Designing an antibody against a DUF370 domain-containing protein

An arginine on a helix is the landmark of this site, with a second arginine one turn along and glutamates and hydrophobic residues nearby. The target is a DUF370 domain-containing protein from a Bacillota bacterium, and the binder is an antibody Fv. Nothing here is measured in a lab: every structure and every effect is a computer prediction.

Target: MFLHIGQEESILMKDIVAIIDIKAEKTSVYTREFLRTAAEEGFVKGEPEKPKSFVVTNNRIYLSPISASTLKKRVSDFLNL

Starting binder: VH: EVQLQESGAELVRPGTSVKMSCKAAGYVNGVYEIGWVKQRPGHGLEWIGDILAGVDLINYNEKFKGKATLTADTSSSTAYMQLSSLTSEDSALYYCARPRTKHGRLRVYWGQGTLVTVSA VL: DIVMTQSPASLSASVGETVTITCRASENIGNALTWYQQKQGKSPQLLVYNANVLAEGVPSRFSGSGSGTQFSLKINSLQPEDFGSYYCQHLYRNPKTFGTGTKLEIK

Co-folded model of the target and the binder:
């Protein structure tokens, strides 16, 4: 029921809206503006040294040092038992 | 109130490098964007690239790839641009700019510009 | 790259006139267009974003319009402080290219 996202942070899987790769070459300008704006409004949590992904929940955005593909696979593995 | 402080003017020789800074004032929430713009007389404004500090997401205009290198130091809220292998074509005024959203409204703060003069 | 073409390149007008500056994108950019004003010797300042939203503190005599590939900046009842250079810029994708610029001069 929880997804471990690094730095001793875990998120209820039911609260996850999206898992987004920060460093994808095709990261859209809109995705980048969303992250910038969310940070400026105080919705971003986590300060990993090298963020690889961010996890969007219904009330906060979490920076994670774990790649989006790894996090998505962990969610998929839980659902497929 | 000064929102972005750029480093001072540079007089440099061809073939050298120069590194300029852009310091963001006030509270910074760990993730912030700094864009860089070149202005030469008769050439208008040219987008060089931008950096989303805190996550080190950097985008370059292909025209400036290899010429410009963008970095940031989040602990000091300072972004940097280094220009390498300078030629007279690099003599220009270089601005940094910071988009910010407050109460759903966009503001864009600009530095005062860093004048780079490349002289033999 | 998305090429941004402004017209006219320069324009002479008197105080009190109404002027329109246009910006054409080589590709559909939706509403992802900004307008900047740059007065002589000063940094650019944001006028309009999202094609038609006035930035804070910008007088209502300025208005932006358009979507897709055709955009306009209209200045009603020109004031002395409106003379300078105007640039459009798209924010649709990288590179975020600027338009070629329009210089607005007093007649």
């Amino acid at each position: 029921m929880f997804l471990h996202i690094g730095q001793e942070e875990s998120i209820l899987m039911k609260d996850i809206v999206a898992i987004i790769d920060i460093k994808a070459e095709k990261t859209s300008v809109y995705t980048r503006e969303f992250l910038r704006t969310a940070a400026e409004e105080g919705f971003v949590k986590g300060e990993p040294e090298k963020p690889k992904s961010f996890v969007v929940t219904n009330n906060r955005i979490y920076l994670s040092p774990i790649s989006a593909s790894t996090l998505k696979k962990r969610v998929s593995d839980f659902l497929n038992l | 109130e000064v929102q972005l402080q750029e480093s001072g003017a540079e007089l440099v020789r061809p073939g050298t490098s120069v590194k300029m800074s852009c310091k963001a004032a006030g509270y910074v929430n760990g993730v912030y964007e700094i864009g860089w713009v070149k202005q030469r007389p008769g050439h208008g404004l040219e987008w060089i690239g931008d950096i989303l500090a805190g996550v080190d997401l950097i985008n370059y205009n292909e025209k400036f790839k290899g010429k410009a290198t963008l970095t940031a130091d989040t602990s000091s809220s300072t972004a940097y641009m280094q220009l390498s292998s300078l030629t007279s074509e690099d003599s220009a005024l270089y601005y940094c700019a910071r988009p910010r959203t407050k109460h759903g409204r966009l503001r864009v703060y600009w530095g005062q510009g860093t004048l780079v003069t490349v002289s033999a | 790259d998305i090429v941004m073409t402004q017209s006219p390149a320069s324009l002479s007008a008197s105080v009190g006139e109404t002027v329109t500056i246009t910006c054409r994108a080589s590709e559909n950019i939706g509403n992802a267009l900004t307008w900047y004003q740059q007065k002589q010797g000063k940094s650019p300042q944001l006028l309009v974003y999202n094609a038609n939203v006035l930035a804070e503190g910008v007088p209502s005599r300025f208005s932006g319009s358009g979507s897709g590939t055709q955009f306009s900046l209209k200045i009603n009842s020109l004031q002395p402080e409106d003379f300078g250079s105007y640039y459009c810029q798209h924010l649709y994708r990288n590179p975020k290219t600027f338009g070629t610029g329009t210089k607005l001069e007093i007649k």

H: and L: mark the binder's heavy and light chains, each numbered sequentially; unprefixed residues are the target's. At the start, H:Asp50 forms a salt bridge with Arg32, H:Glu33 pairs with Arg32 and Arg36, and H:Leu52 and H:Val55 lie against Leu35. Each design is compared with the baseline, the best design so far.

In predicted binding, is H:R100I with L:A32R an improvement or a regression? H:Arg100 grazes Arg36 and Glu40, while L:Ala32 makes no consistent contact.

Result: An improvement, and both mutations enter the baseline. H:Ile100 rests against Glu40, and L:Arg32 lies on Tyr30 and forms a salt bridge with Glu33. The new charge pair and the removal of a positive charge near Arg36 may both help, but their effects cannot be separated.

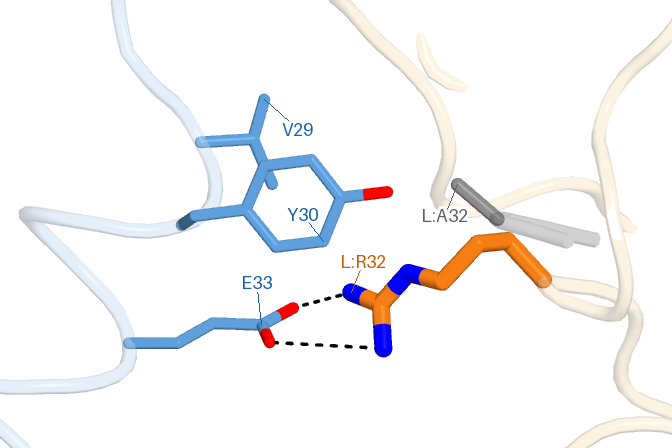
L:A32R near Val29, Tyr30 and Glu33, with the old side chain gray, the new one orange and target residues blue. The close-ups each come from a single predicted structure, whose polar contacts are dashed; only those that persist from model to model count as bonds in the text.

Do H:V31T and H:L52F together strengthen or weaken the modelled complex? H:Val31 touches Ala39, and H:Leu52 sits against Leu35 and Arg36.

Result: They weaken it greatly, and the baseline stands. The variant cannot be placed reliably. Threonine adds polarity at a hydrophobic contact and phenylalanine may be too bulky, so either could be responsible.

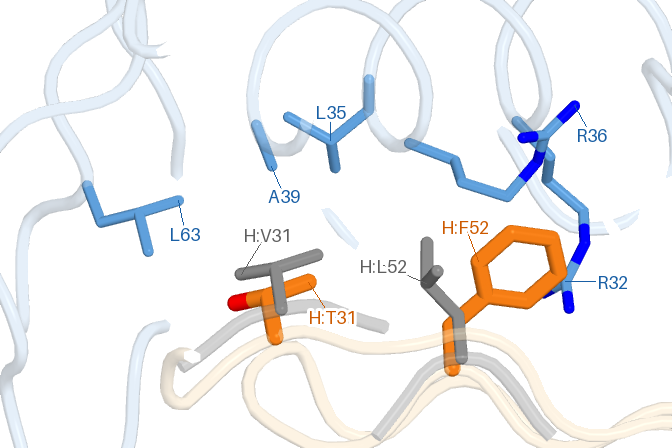
H:V31T and H:L52F, overlaid on the earlier pose, with Arg32, Leu35, Arg36 and Ala39.

What happens to predicted binding with H:N29P? H:Asn29, in CDR-H1, hydrogen-bonds to the backbone of Ala39.

Result: It increases, and the proline is carried forward. H:Pro29 nestles against Ala39 and Glu40, while H:Val55 gains contact with Leu35 and H:Lys102 with Glu41. Closer packing and a stiffer loop probably outweigh the lost hydrogen bond.

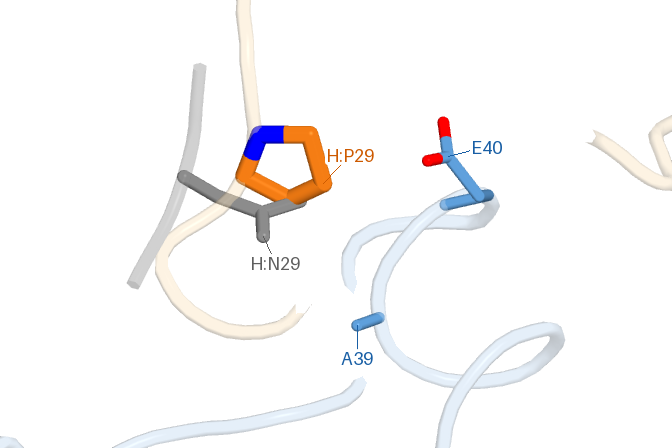
H:N29P beside Ala39 and Glu40.

Is a design with L:L91I and L:N94T expected to bind more tightly than the baseline? In CDR-L3, L:Leu91 brushes Val29 and Glu33, and L:Asn94 brushes Val29.

Result: No, about as tightly, so neither is kept. Both replacements remain at the fringe, and H:Asn59 loses its hydrogen bond to Arg32 at no evident net cost.

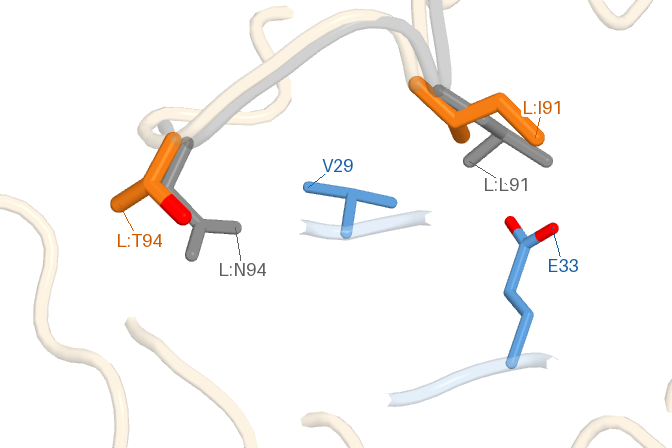
L:L91I and L:N94T near Val29 and Glu33.

Does H:Y32H leave predicted binding unchanged? H:Tyr32 only just reaches Glu40.

Result: Yes, essentially unchanged, and tyrosine stays. Histidine makes the same faint contact, although H:Leu57 slips off Arg32. Either ring seems adequate here.

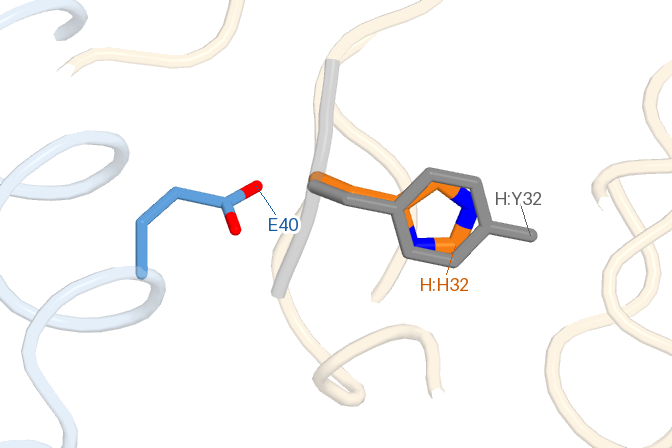
H:Y32H near Glu40.

Is L:L91K a predicted step forward or back? The leucine it replaces lightly touches Val29 and Glu33.

Result: A large step back, with no dependable pose, and leucine stays. Lysine might seem a natural partner for Glu33, but a long, charged side chain may fit poorly where isoleucine is tolerated. The contacts do not settle the cause.

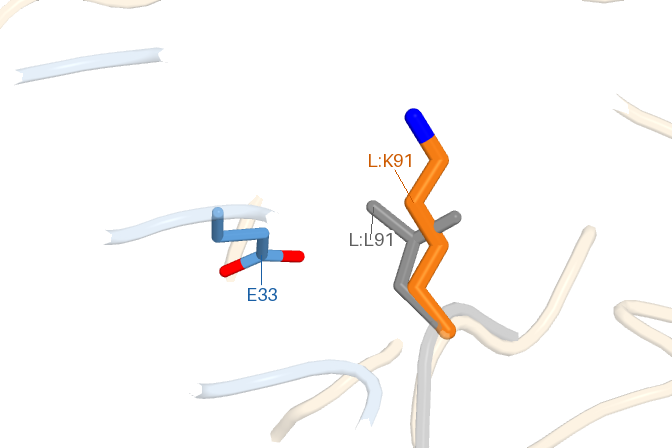
L:L91K, overlaid on the earlier pose, near Glu33.

Does H:G54I strengthen or weaken the predicted complex? H:Gly54, in CDR-H2, makes glancing contact with Pro51.

Result: It weakens it sharply and is discarded, even though isoleucine reaches Leu63. The loop may need glycine's backbone freedom, or lack room for a branched side chain.

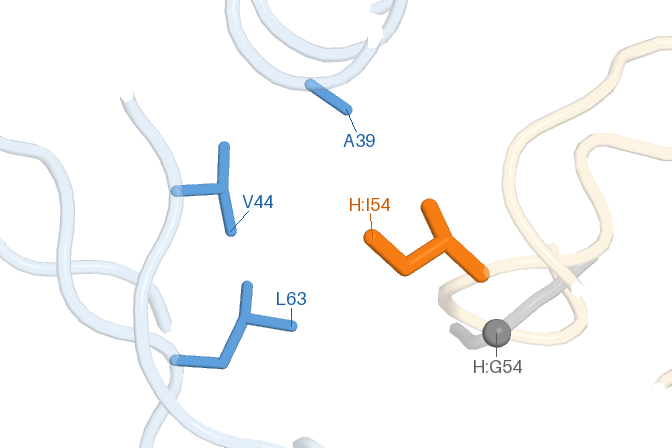
H:G54I with Ala39, Val44 and Leu63.

How does modelled binding respond to H:I51G with H:L52A? H:Ile51 skims Arg32, while H:Leu52 presses against Arg32, Leu35 and Arg36.

Result: It falls steeply, leaving no trustworthy pose, and both are dropped. Alanine probably leaves a gap against the helix, and glycine may undermine the loop's support. Neither is tested alone.

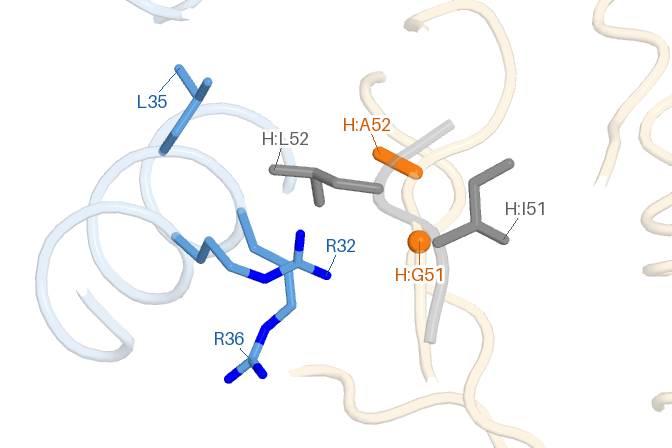
H:I51G and H:L52A, overlaid on the earlier pose, with Arg32, Leu35 and Arg36.

Is the H:K102F design predicted to bind more tightly? H:Lys102, in CDR-H3, lies along Glu40 and Glu41.

Result: No, about equally, and lysine remains. Phenylalanine covers the same glutamates, suggesting that a positive charge is dispensable here.

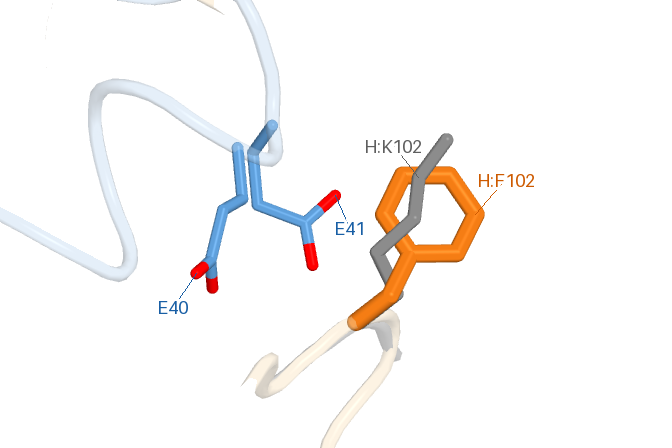
H:K102F beside Glu40 and Glu41.

Does computed binding stay the same with L:R93K? L:Arg93 has only marginal contact with Val29.

Result: Yes, about the same, so the baseline holds. Lysine preserves both the charge and the slight contact, giving the target little to distinguish.

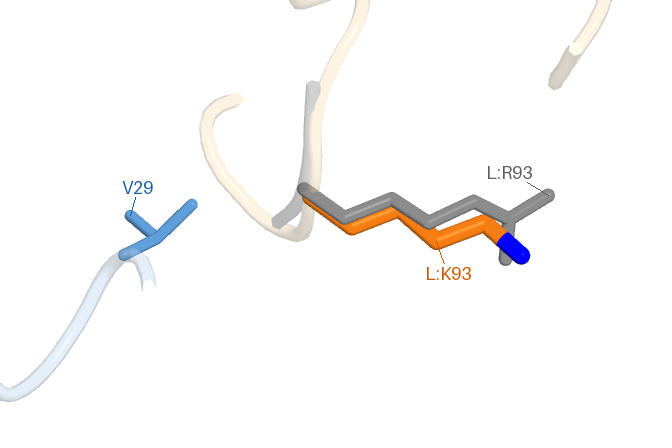
L:R93K near Val29.

Is L:N94D an improvement or a regression in predicted binding? L:Asn94 sits at the edge of the interface, grazing Val29.

Result: An improvement, and it joins the baseline. L:Asp94 forms a salt bridge with Arg32. H:Asn59 also settles against that arginine, while H:Leu57 loses a backbone hydrogen bond to it and H:Val55 leaves Leu35. The negative charge is the likely benefit: aspartate is about asparagine's size, and the earlier design with neutral threonine here brings no gain.

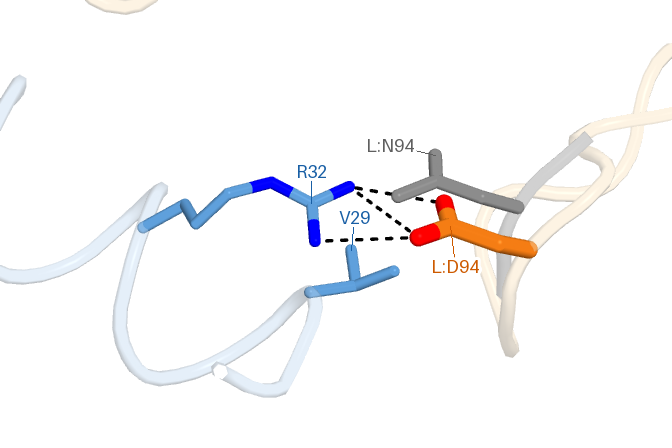
L:N94D with Val29 and Arg32.

Do H:I100V and L:Y92H strengthen or weaken the modelled complex? H:Ile100 rests on Glu40, and L:Tyr92 brushes Val29.

Result: They do neither, and are not retained. Valine keeps the Glu40 contact, and histidine hydrogen-bonds to Tyr30. That bond may add little, or the smaller valine may offset it.

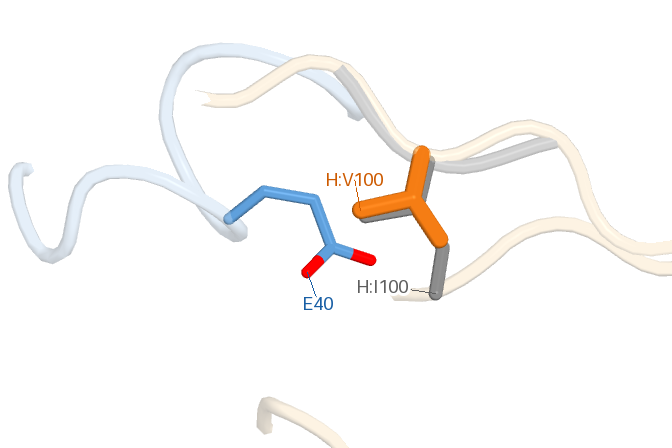
H:I100V beside Glu40.

What does H:D50R do to predicted binding? H:Asp50 holds a salt bridge with Arg32.

Result: Binding decreases drastically, no convincing pose emerges, and aspartate stays. The mutation probably replaces attraction with repulsion while crowding Arg32 with a much longer side chain.

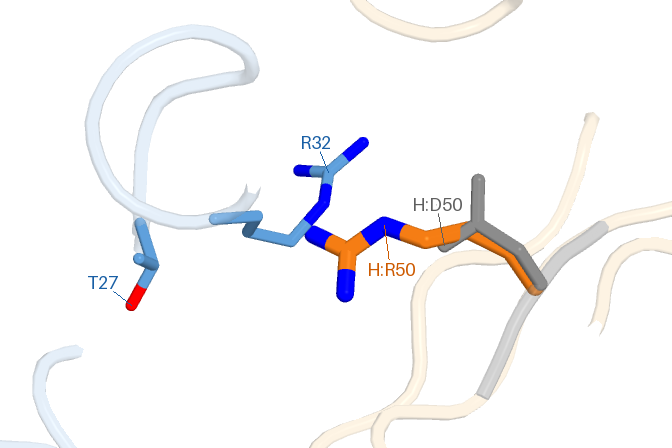
H:D50R, overlaid on the earlier pose, with Thr27 and Arg32.

Should the L:L91N design bind more tightly, according to the prediction? L:Leu91 still has only slight contact with Val29 and Glu33.

Result: No, about as tightly, and leucine is retained. Asparagine brushes the same pair. With both isoleucine and asparagine tolerated, lysine's problem is probably its charge or length rather than polarity alone.

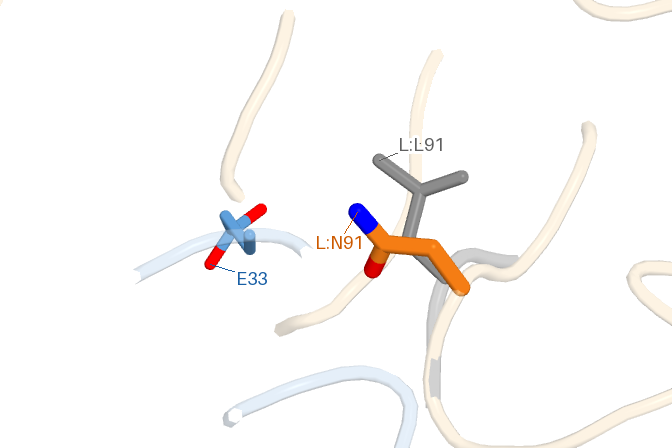
L:L91N near Glu33.

Does H:K102L leave expected binding unchanged? In the current baseline, H:Lys102 only skims Glu40 and Glu41.

Result: Yes, effectively unchanged, and lysine stays. Leucine sits more closely against both glutamates, but like phenylalanine it offers no advantage, so this position appears permissive.

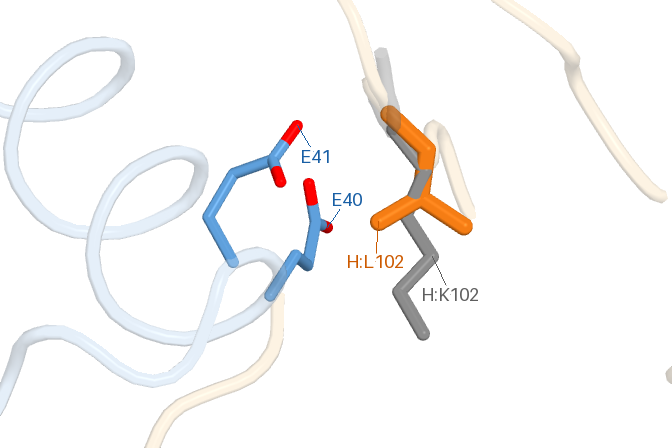
H:K102L beside Glu40 and Glu41.

The best design overall carries H:N29P, H:R100I, L:A32R and L:N94D. Its predicted binding is far better than the starting design's, though its modelled interface is only moderately certain.

Final binder: VH: EVQLQESGAELVRPGTSVKMSCKAAGYVPGVYEIGWVKQRPGHGLEWIGDILAGVDLINYNEKFKGKATLTADTSSSTAYMQLSSLTSEDSALYYCARPITKHGRLRVYWGQGTLVTVSA VL: DIVMTQSPASLSASVGETVTITCRASENIGNRLTWYQQKQGKSPQLLVYNANVLAEGVPSRFSGSGSGTQFSLKINSLQPEDFGSYYCQHLYRDPKTFGTGTKLEIK

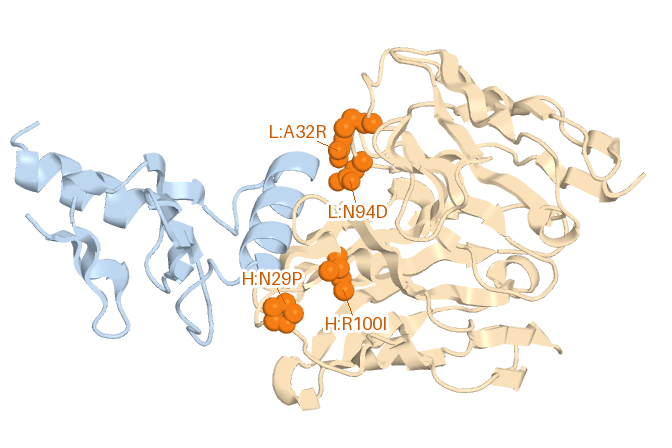
The final complex, with the target pale blue, the binder pale orange and side chains that differ from the start as orange spheres.

What does this target want from a binder? The predictions favor complementary charges along its helix: H:Asp50 and L:Asp94 for Arg32, H:Glu33 for Arg36, and L:Arg32 for Glu33. They also favor modestly sized nonpolar side chains, with H:Leu52 against Leu35 and Arg36, H:Pro29 and H:Val31 at Ala39, and isoleucine or perhaps valine at H:100 against Glu40. H:Val55 covers Ile22, Pro51 and Leu63, while H:Pro99, H:Thr101 and H:His103 supply hydrogen bonds to Arg36, Glu40 and Glu41, though these positions are untested.

The predictions argue against arginine at H:50, lysine at L:91 and bulk in place of H:Gly54. Resizing H:Leu52 also looks risky, although it is only changed alongside other mutations. H:32, H:102 and L:93 tolerate the substitutions tried without gain, and an extra contact does not by itself improve predicted binding.